# One mutation at a time: a nanobody against a DUF732 domain-containing protein

The target is a DUF732 domain-containing protein from Streptomyces.

Target sequence, numbered from its first residue: MDIGAAEKATGIPPEPTVAKRAELLRALAAANPDIVKYENKAVDAARNQCSAVNGGAQRLDWLAAQRFTYKDVTTSEAQGKQINQALKGLGFCKV

Starting nanobody, numbered the same way: QVQLVESGGGLVQPGRSLRLSCAASGYAFSSYDMAWYRQAPGKQRELVASILTNGNTNYADSVKGRFTISRDNGKNTVYLQMNSLKPEDTAVYYCNVWFILYWGQGTQVTVSS

Every structure here is a computed model, and every verdict on binding rests on a predicted score for the interface, not on a measurement.

## Leu52His

Q: Does the Leu52His variant, changed in CDR2, outperform the parent sequence (here, the starting nanobody) at binding?

A: No, it is predicted to underperform. In the parent sequence, the binder's Leu52 rests against the target's Gln66 and Arg67. With His52, the model no longer places the side chain reliably, so no new contact can be read. Histidine is more polar than leucine, and probably makes a poorer partner for a contact built on greasy packing. The parent sequence stays as it is.

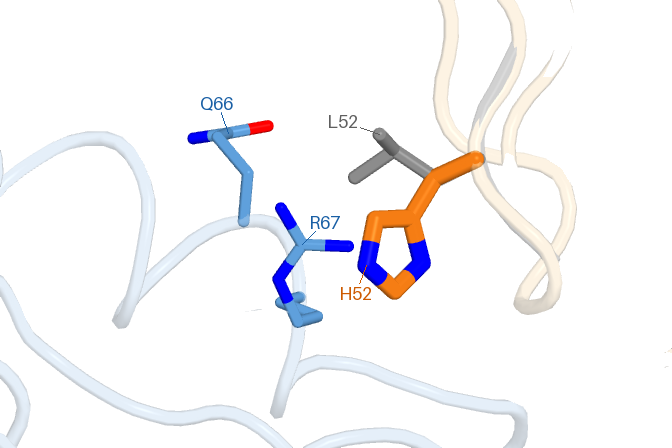
Close-up of Leu52His laid onto the earlier design's pose, with the old side chain gray, the new one orange, and target residues Gln66 and Arg67 blue. Throughout, dashed lines are the polar contacts of just the one model drawn; some don't hold up in repeat predictions, and the text doesn't count them.

## Asp33Glu

Q: Would you expect Asp33Glu, a CDR1 mutation that keeps the negative charge, to loosen this binder's hold on the target?

A: Yes, the prediction is that it loosens. The binder's Asp33 forms a salt bridge with the target's Arg67. Glu33 could in principle do the same, but its modelled position is too uncertain to show that it does. Glutamate is one carbon longer, so the likely lesson is that charge alone is not enough here and side-chain length matters too. The parent sequence is unchanged.

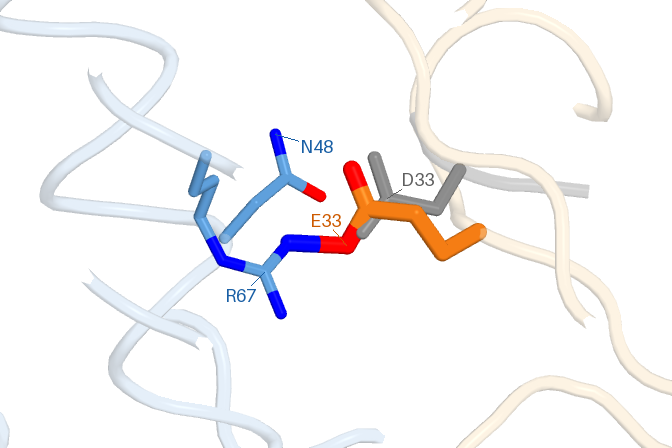
Close-up of Asp33Glu with target residues Asn48 and Arg67.

## Leu52Arg

Q: What happens to binding in the Leu52Arg variant, which returns to CDR2 with a long, charged side chain?

A: It likely goes down, according to the prediction. Leu52 again starts out packed on the target's Gln66 and Arg67, and Arg52 has no dependable placement in the model. The new side chain brings a positive charge to a spot beside the target's own Arg67, and repulsion between like charges is a plausible reason for the drop. The parent sequence keeps Leu52.

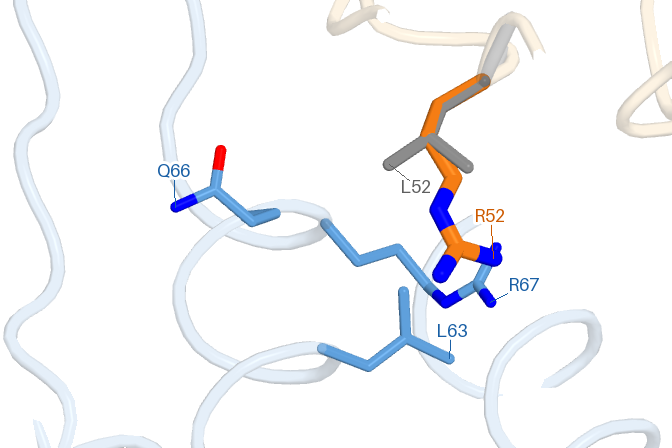
Close-up of Leu52Arg laid onto the earlier design's pose, with target residues Leu63, Gln66 and Arg67.

## Ile100Thr

Q: Does the Ile100Thr variant, with a smaller and more polar side chain in CDR3, outperform the parent sequence at binding?

A: Yes, it is predicted to outperform. Ile100 packs on the target's Ala6 and Thr10, while Thr100 keeps only the Thr10 contact. Around it, the binder's Tyr32 picks up packing on Thr10 and Tyr102 picks up packing on Ala9. There are losses as well: Tyr27 and Tyr32 both leave the target's Ile3, and Tyr32 gives up a hydrogen bond to Glu7. This mixed tally doesn't explain the gain by itself, though a smaller, more polar side chain may simply suit Thr10 better. Ile100Thr is carried forward, so the parent sequence now has Thr100.

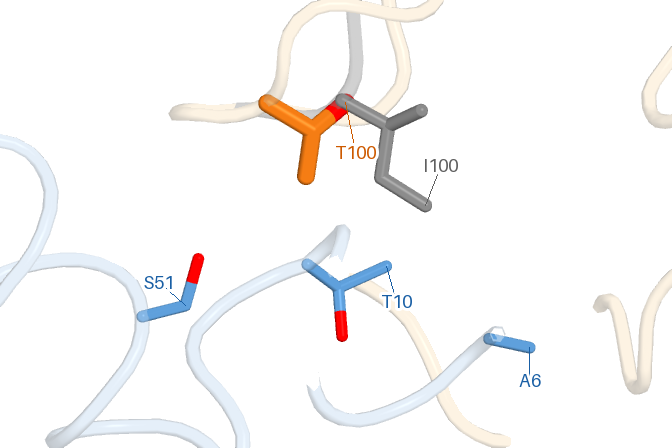
Close-up of Ile100Thr with target residues Ala6, Thr10 and Ser51.

## Asn56Ile

Q: Would you expect Asn56Ile, which puts a greasy side chain in CDR2, to loosen this binder's hold on the target?

A: Yes, the prediction is that it loosens. The side chain of Asn56 hydrogen-bonds to the backbone of the target's Gln66 and Thr69. Ile56 can't make those bonds, and packs against the same two residues instead. Polar contacts are exchanged for greasy ones at the same place, a trade that could go either way, so the contacts don't settle why this round falls short. The parent sequence keeps Asn56.

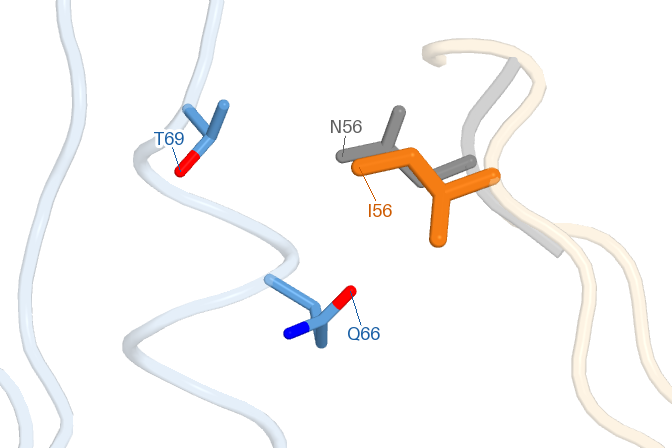
Close-up of Asn56Ile with target residues Gln66 and Thr69.

## Trp98Asn

Q: What happens to binding in the Trp98Asn variant, where a large aromatic residue of CDR3 becomes a small polar one?

A: It likely goes down, by the model's estimate. The binder's Trp98 packs on the target's Leu63. Asn98 can't be positioned with confidence, and it has neither the size nor the greasy surface of tryptophan, which probably accounts for the loss. The parent sequence keeps Trp98.

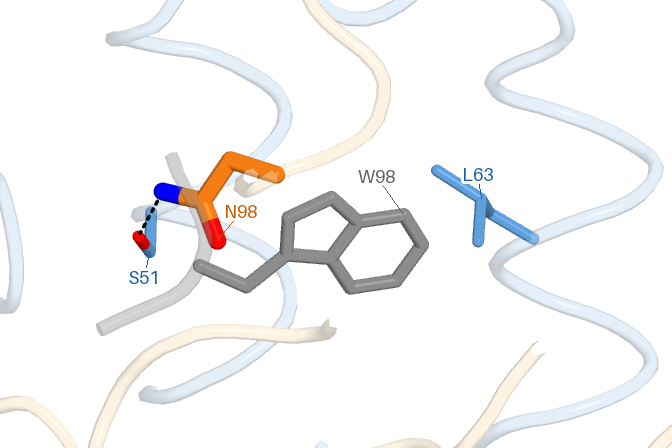
Close-up of Trp98Asn with target residues Ser51 and Leu63.

## Trp98Asp

Q: Does the Trp98Asp variant, with a negative charge at the same CDR3 position, outperform the parent sequence at binding?

A: No, it is predicted to underperform, and by a wide margin. The packing of Trp98 on the target's Leu63 is again what is at stake, and the model can't settle where Asp98 goes. A charged side chain is a poor match for a greasy leucine, which may be why the predicted fall is so large. The parent sequence stands.

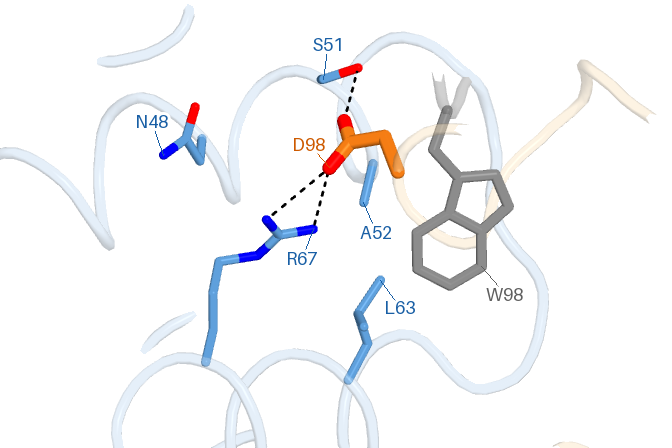
Close-up of Trp98Asp with target residues Asn48, Ser51, Ala52, Leu63 and Arg67.

## Trp98Leu

Q: Would you expect Trp98Leu, which is greasy but not aromatic, to loosen this binder's hold on the target?

A: Yes, the prediction is that it loosens. Where Trp98 packs on the target's Leu63, Leu98 makes no lasting contact with the target at all. Leucine is hydrophobic but much smaller than tryptophan, so being greasy is apparently not enough if the side chain lacks bulk. The parent sequence still carries Trp98.

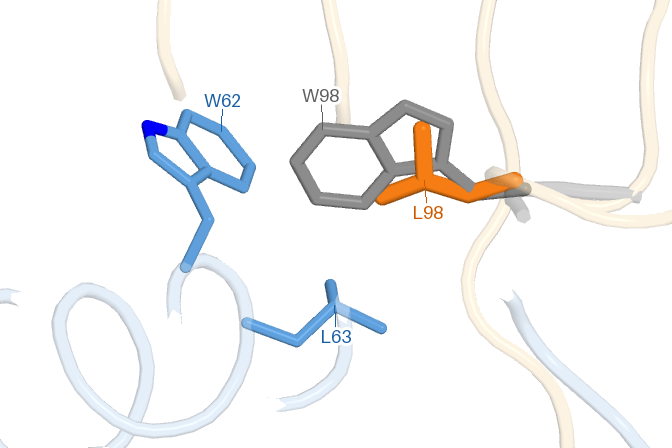
Close-up of Trp98Leu, with the old binder laid onto the new pose and target residues Trp62 and Leu63 shown.

## Trp98Phe

Q: What happens to binding in the Trp98Phe variant, which keeps an aromatic ring in CDR3?

A: It likely goes down, and the predicted drop is large. Trp98 packs on the target's Leu63, while Phe98 has no trustworthy position in the model. Phenylalanine is both aromatic and greasy, yet still smaller than tryptophan, so size may again be what is missing. The contacts don't say why this mutation is predicted to cost more than Trp98Leu. The parent sequence is unchanged.

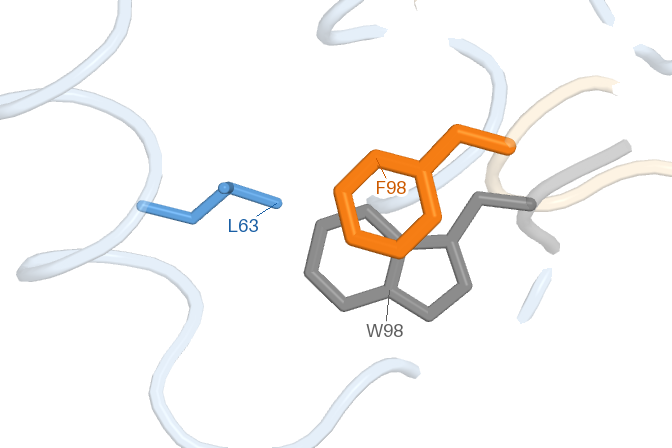
Close-up of Trp98Phe with target residue Leu63.

## Ser31Arg

Q: Does the Ser31Arg variant, which adds a long, positively charged side chain to CDR1, outperform the parent sequence at binding?

A: Yes, it is predicted to outperform. Ser31 has only a slight contact with the target's Asn48. Arg31 forms salt bridges with the target's Glu15 and Asp44, and its backbone hydrogen-bonds to Asn48. On the other side of the ledger, it sits near the target's Arg47, which has the same charge, and the binder's Phe99 loses its packing on Leu63. The likely reason for the gain is that a positive charge now meets two negative ones. Ser31Arg is carried forward, and the parent sequence now has Arg31 and Thr100.

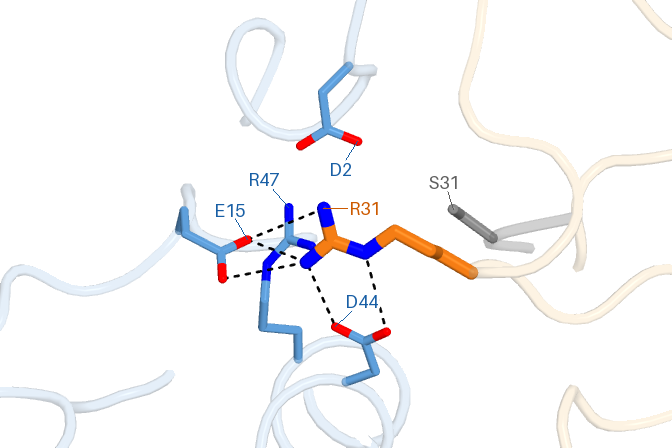
Close-up of Ser31Arg with target residues Asp2, Glu15, Asp44 and Arg47.

## Val97Asp

Q: Would you expect Val97Asp, at a CDR3 position with no steady contact with the target, to loosen this binder's hold?

A: Yes, the prediction is that it loosens. Neither Val97 nor Asp97 touches the target consistently, but the modelled pose shifts. The binder's Phe99 loses its packing on the target's Ala57, and both Thr100 and Tyr102 lose theirs on Thr10. Swapping a greasy side chain for a charged one may disturb the loop that holds these neighbors, so the effect would be indirect. The parent sequence keeps Val97.

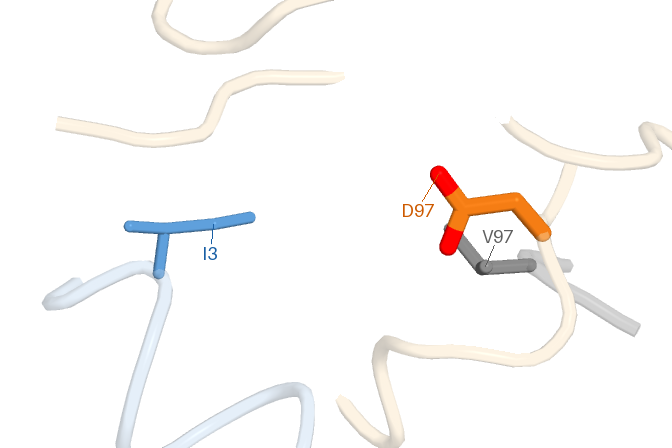
Close-up of Val97Asp with target residue Ile3.

## Arg31Tyr

Q: What happens to binding in the Arg31Tyr variant, where CDR1 trades its positive charge for an aromatic ring?

A: It likely goes down, the prediction says. Arg31 has salt bridges with the target's Glu15 and Asp44, and Tyr31 has none. The backbone hydrogen bond to Asn48 survives, and the binder's Phe99 packs on Leu63 once more, but Tyr102 comes away from Thr10. Tyrosine carries no charge to answer the two acidic residues, which is the probable cause of the decline. The parent sequence keeps Arg31.

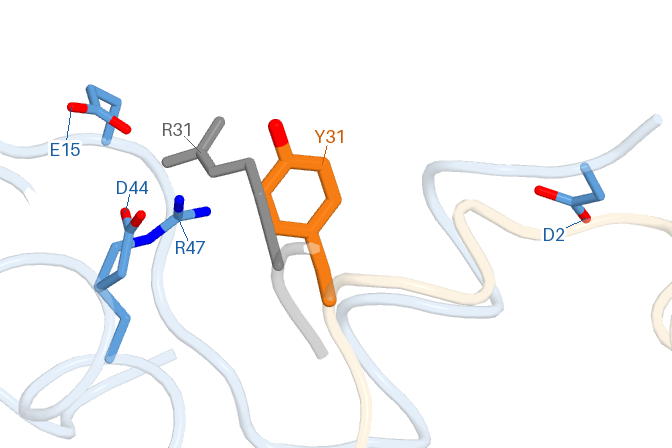
Close-up of Arg31Tyr with target residues Asp2, Glu15, Asp44 and Arg47.

## Thr100Phe

Q: Does the Thr100Phe variant, which puts a bulky ring in CDR3, outperform the parent sequence at binding?

A: No, it is predicted to underperform. Thr100 packs on the target's Thr10, whereas Phe100 makes only faint contact with Thr10 and Ser51. The binder's Leu101 gains packing on Thr10, but Trp98 loses Leu63, and Phe99 loses both Ser51 and Ala57. Phenylalanine is probably too large for this spot and disturbs its neighbors. The parent sequence keeps Thr100.

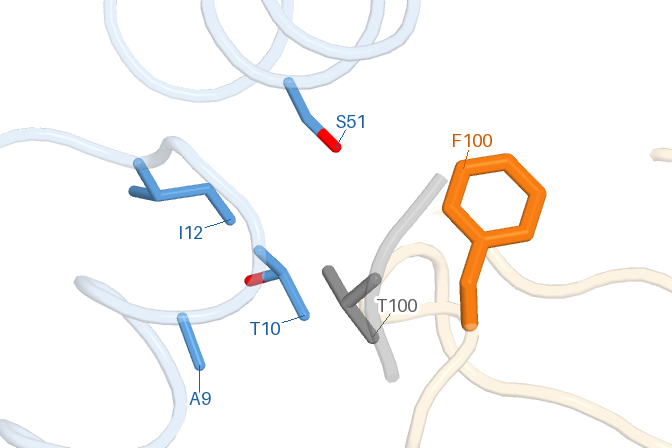
Close-up of Thr100Phe with target residues Ala9, Thr10, Ile12 and Ser51.

## Tyr32Asp

Q: Would you expect Tyr32Asp, which replaces an aromatic CDR1 residue with a small acidic one, to loosen this binder's hold on the target?

A: Yes, and the predicted loosening is large. The binder's Tyr32 packs on the target's Ile3 and Ile12, and the model gives no firm placement for Asp32. A small charged side chain can't offer two isoleucines the greasy surface of a tyrosine ring, which likely explains much of the loss. The parent sequence keeps Tyr32.

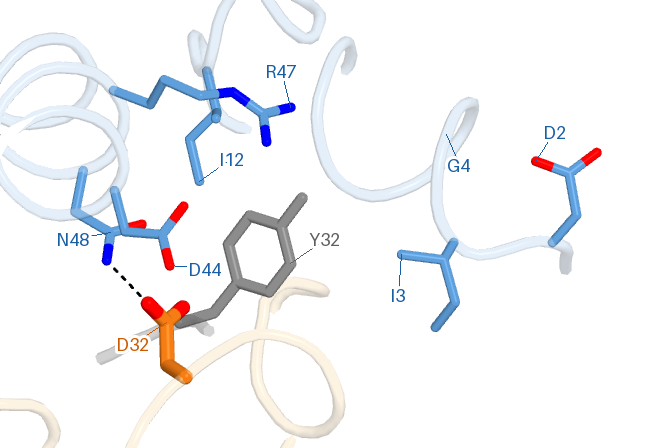
Close-up of Tyr32Asp with target residues Asp2, Ile3, Gly4, Ile12, Asp44, Arg47 and Asn48.

## Leu101Val

Q: What happens to binding in the Leu101Val variant, a small trim to a greasy CDR3 side chain?

A: It likely stays put, by prediction. Leu101 only grazes the target's Ala9, and Val101 does the same. Both side chains are hydrophobic and similar in size, so there is little for the mutation to change. With no predicted gain, the parent sequence keeps Leu101.

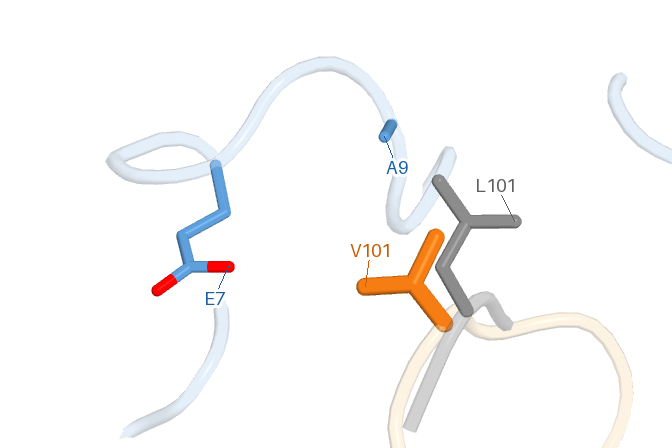
Close-up of Leu101Val with target residues Glu7 and Ala9.

## Asp33Gly

Q: Does the Asp33Gly variant, which removes the CDR1 side chain altogether, outperform the parent sequence at binding?

A: No, it is predicted to underperform by a wide margin. Asp33 holds a salt bridge with the target's Arg67. Gly33 has no side chain to form one, and its modelled pose is uncertain besides. Losing the charge is the likely reason for the fall. The parent sequence keeps Asp33.

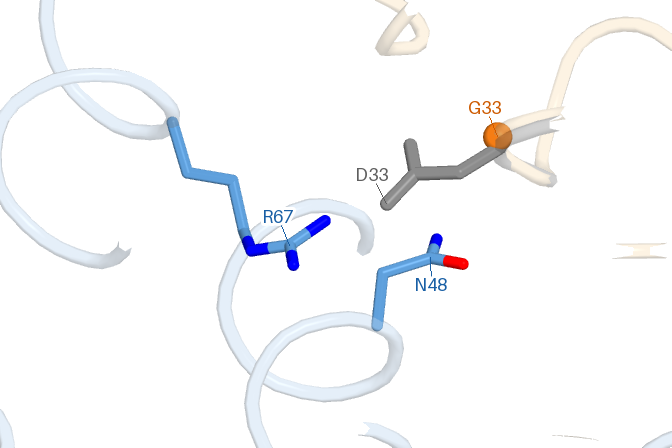
Close-up of Asp33Gly laid onto the earlier design's pose, with target residues Asn48 and Arg67.

## Tyr102Phe

Q: Would you expect Tyr102Phe, which takes a single hydroxyl group off a CDR3 ring, to loosen this binder's hold on the target?

A: No, the hold is predicted to be essentially unchanged. Tyr102 packs on the target's Thr10, while Phe102 packs on Ile3 instead. The aromatic ring finds a partner either way, which suggests that the hydroxyl matters little here. The parent sequence keeps Tyr102.

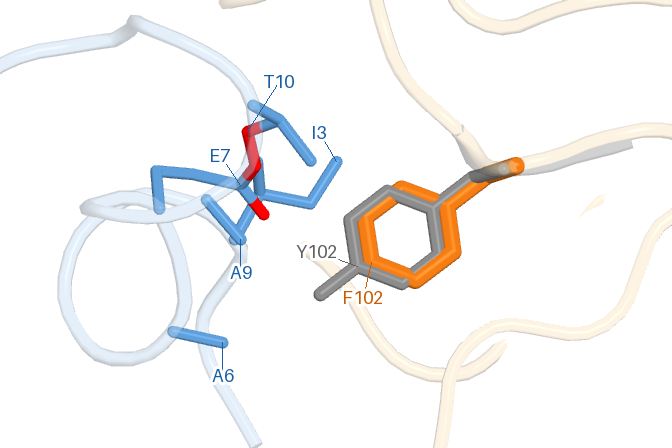
Close-up of Tyr102Phe with target residues Ile3, Ala6, Glu7, Ala9 and Thr10.

## Asn56Ile, with Arg31 in place

Q: What happens to binding in the Asn56Ile variant now that the parent sequence has Arg31 as well as Thr100?

A: It likely goes up, and the predicted gain is large. As in the earlier round, Asn56 gives up its side-chain hydrogen bonds to the backbone of the target's Gln66 and Thr69, and Ile56 packs on those two residues. This time the binder's Asn58 also gains a hydrogen bond to Gln66. That extra bond may help, but the contacts don't fully explain why the same mutation is predicted to hurt before Ser31Arg and help after it. Asn56Ile is carried forward.

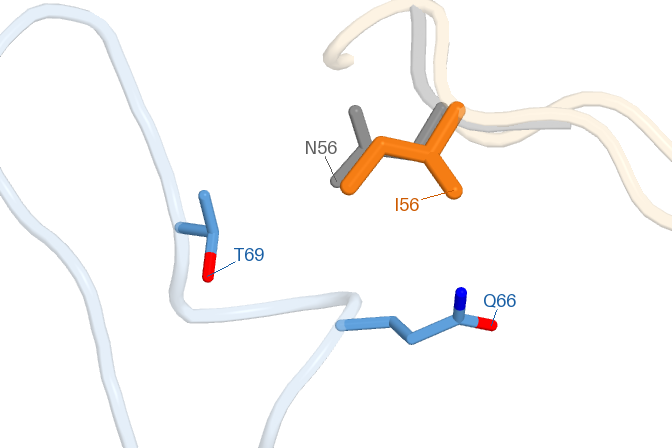
Close-up of Asn56Ile with target residues Gln66 and Thr69.

## The final design

The best design overall is this last one. It combines Ile100Thr, Ser31Arg and Asn56Ile, and is predicted to bind far better than the starting nanobody.

Final sequence: QVQLVESGGGLVQPGRSLRLSCAASGYAFSRYDMAWYRQAPGKQRELVASILTNGITNYADSVKGRFTISRDNGKNTVYLQMNSLKPEDTAVYYCNVWFTLYWGQGTQVTVSS

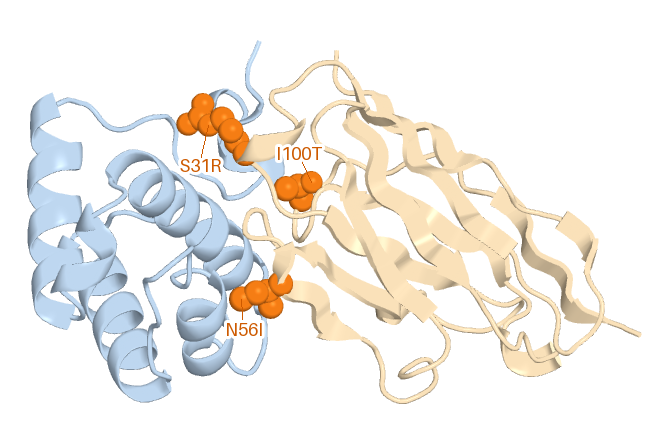
The whole final complex, with the target pale blue, the binder pale orange, and the side chains that differ from the start shown as orange spheres.

## What this target wants from a binder

The predictions favor a binder that matches each patch of the target with its own kind of side chain. In CDR1, position 31 calls for a positive charge facing the target's Glu15 and Asp44: arginine is favored over both serine and tyrosine. Position 33 wants aspartate for Arg67, since neither a longer acid nor glycine keeps up. Position 32 does well with tyrosine against the target's greasy residues, and aspartate there is best avoided.

In CDR2, position 52 favors leucine over histidine or arginine. Position 56 is less certain: isoleucine is predicted to hurt in one parent sequence and help strongly in another, so it is worth testing again whenever its surroundings change.

In CDR3, position 98 wants the full bulk of tryptophan against Leu63, as all four smaller replacements are predicted to be worse. Position 100 favors threonine over isoleucine or the bulkier phenylalanine. Position 101 tolerates leucine or valine, and position 102 tyrosine or phenylalanine. An acidic residue at position 97 is best avoided, even though that position doesn't touch the target steadily.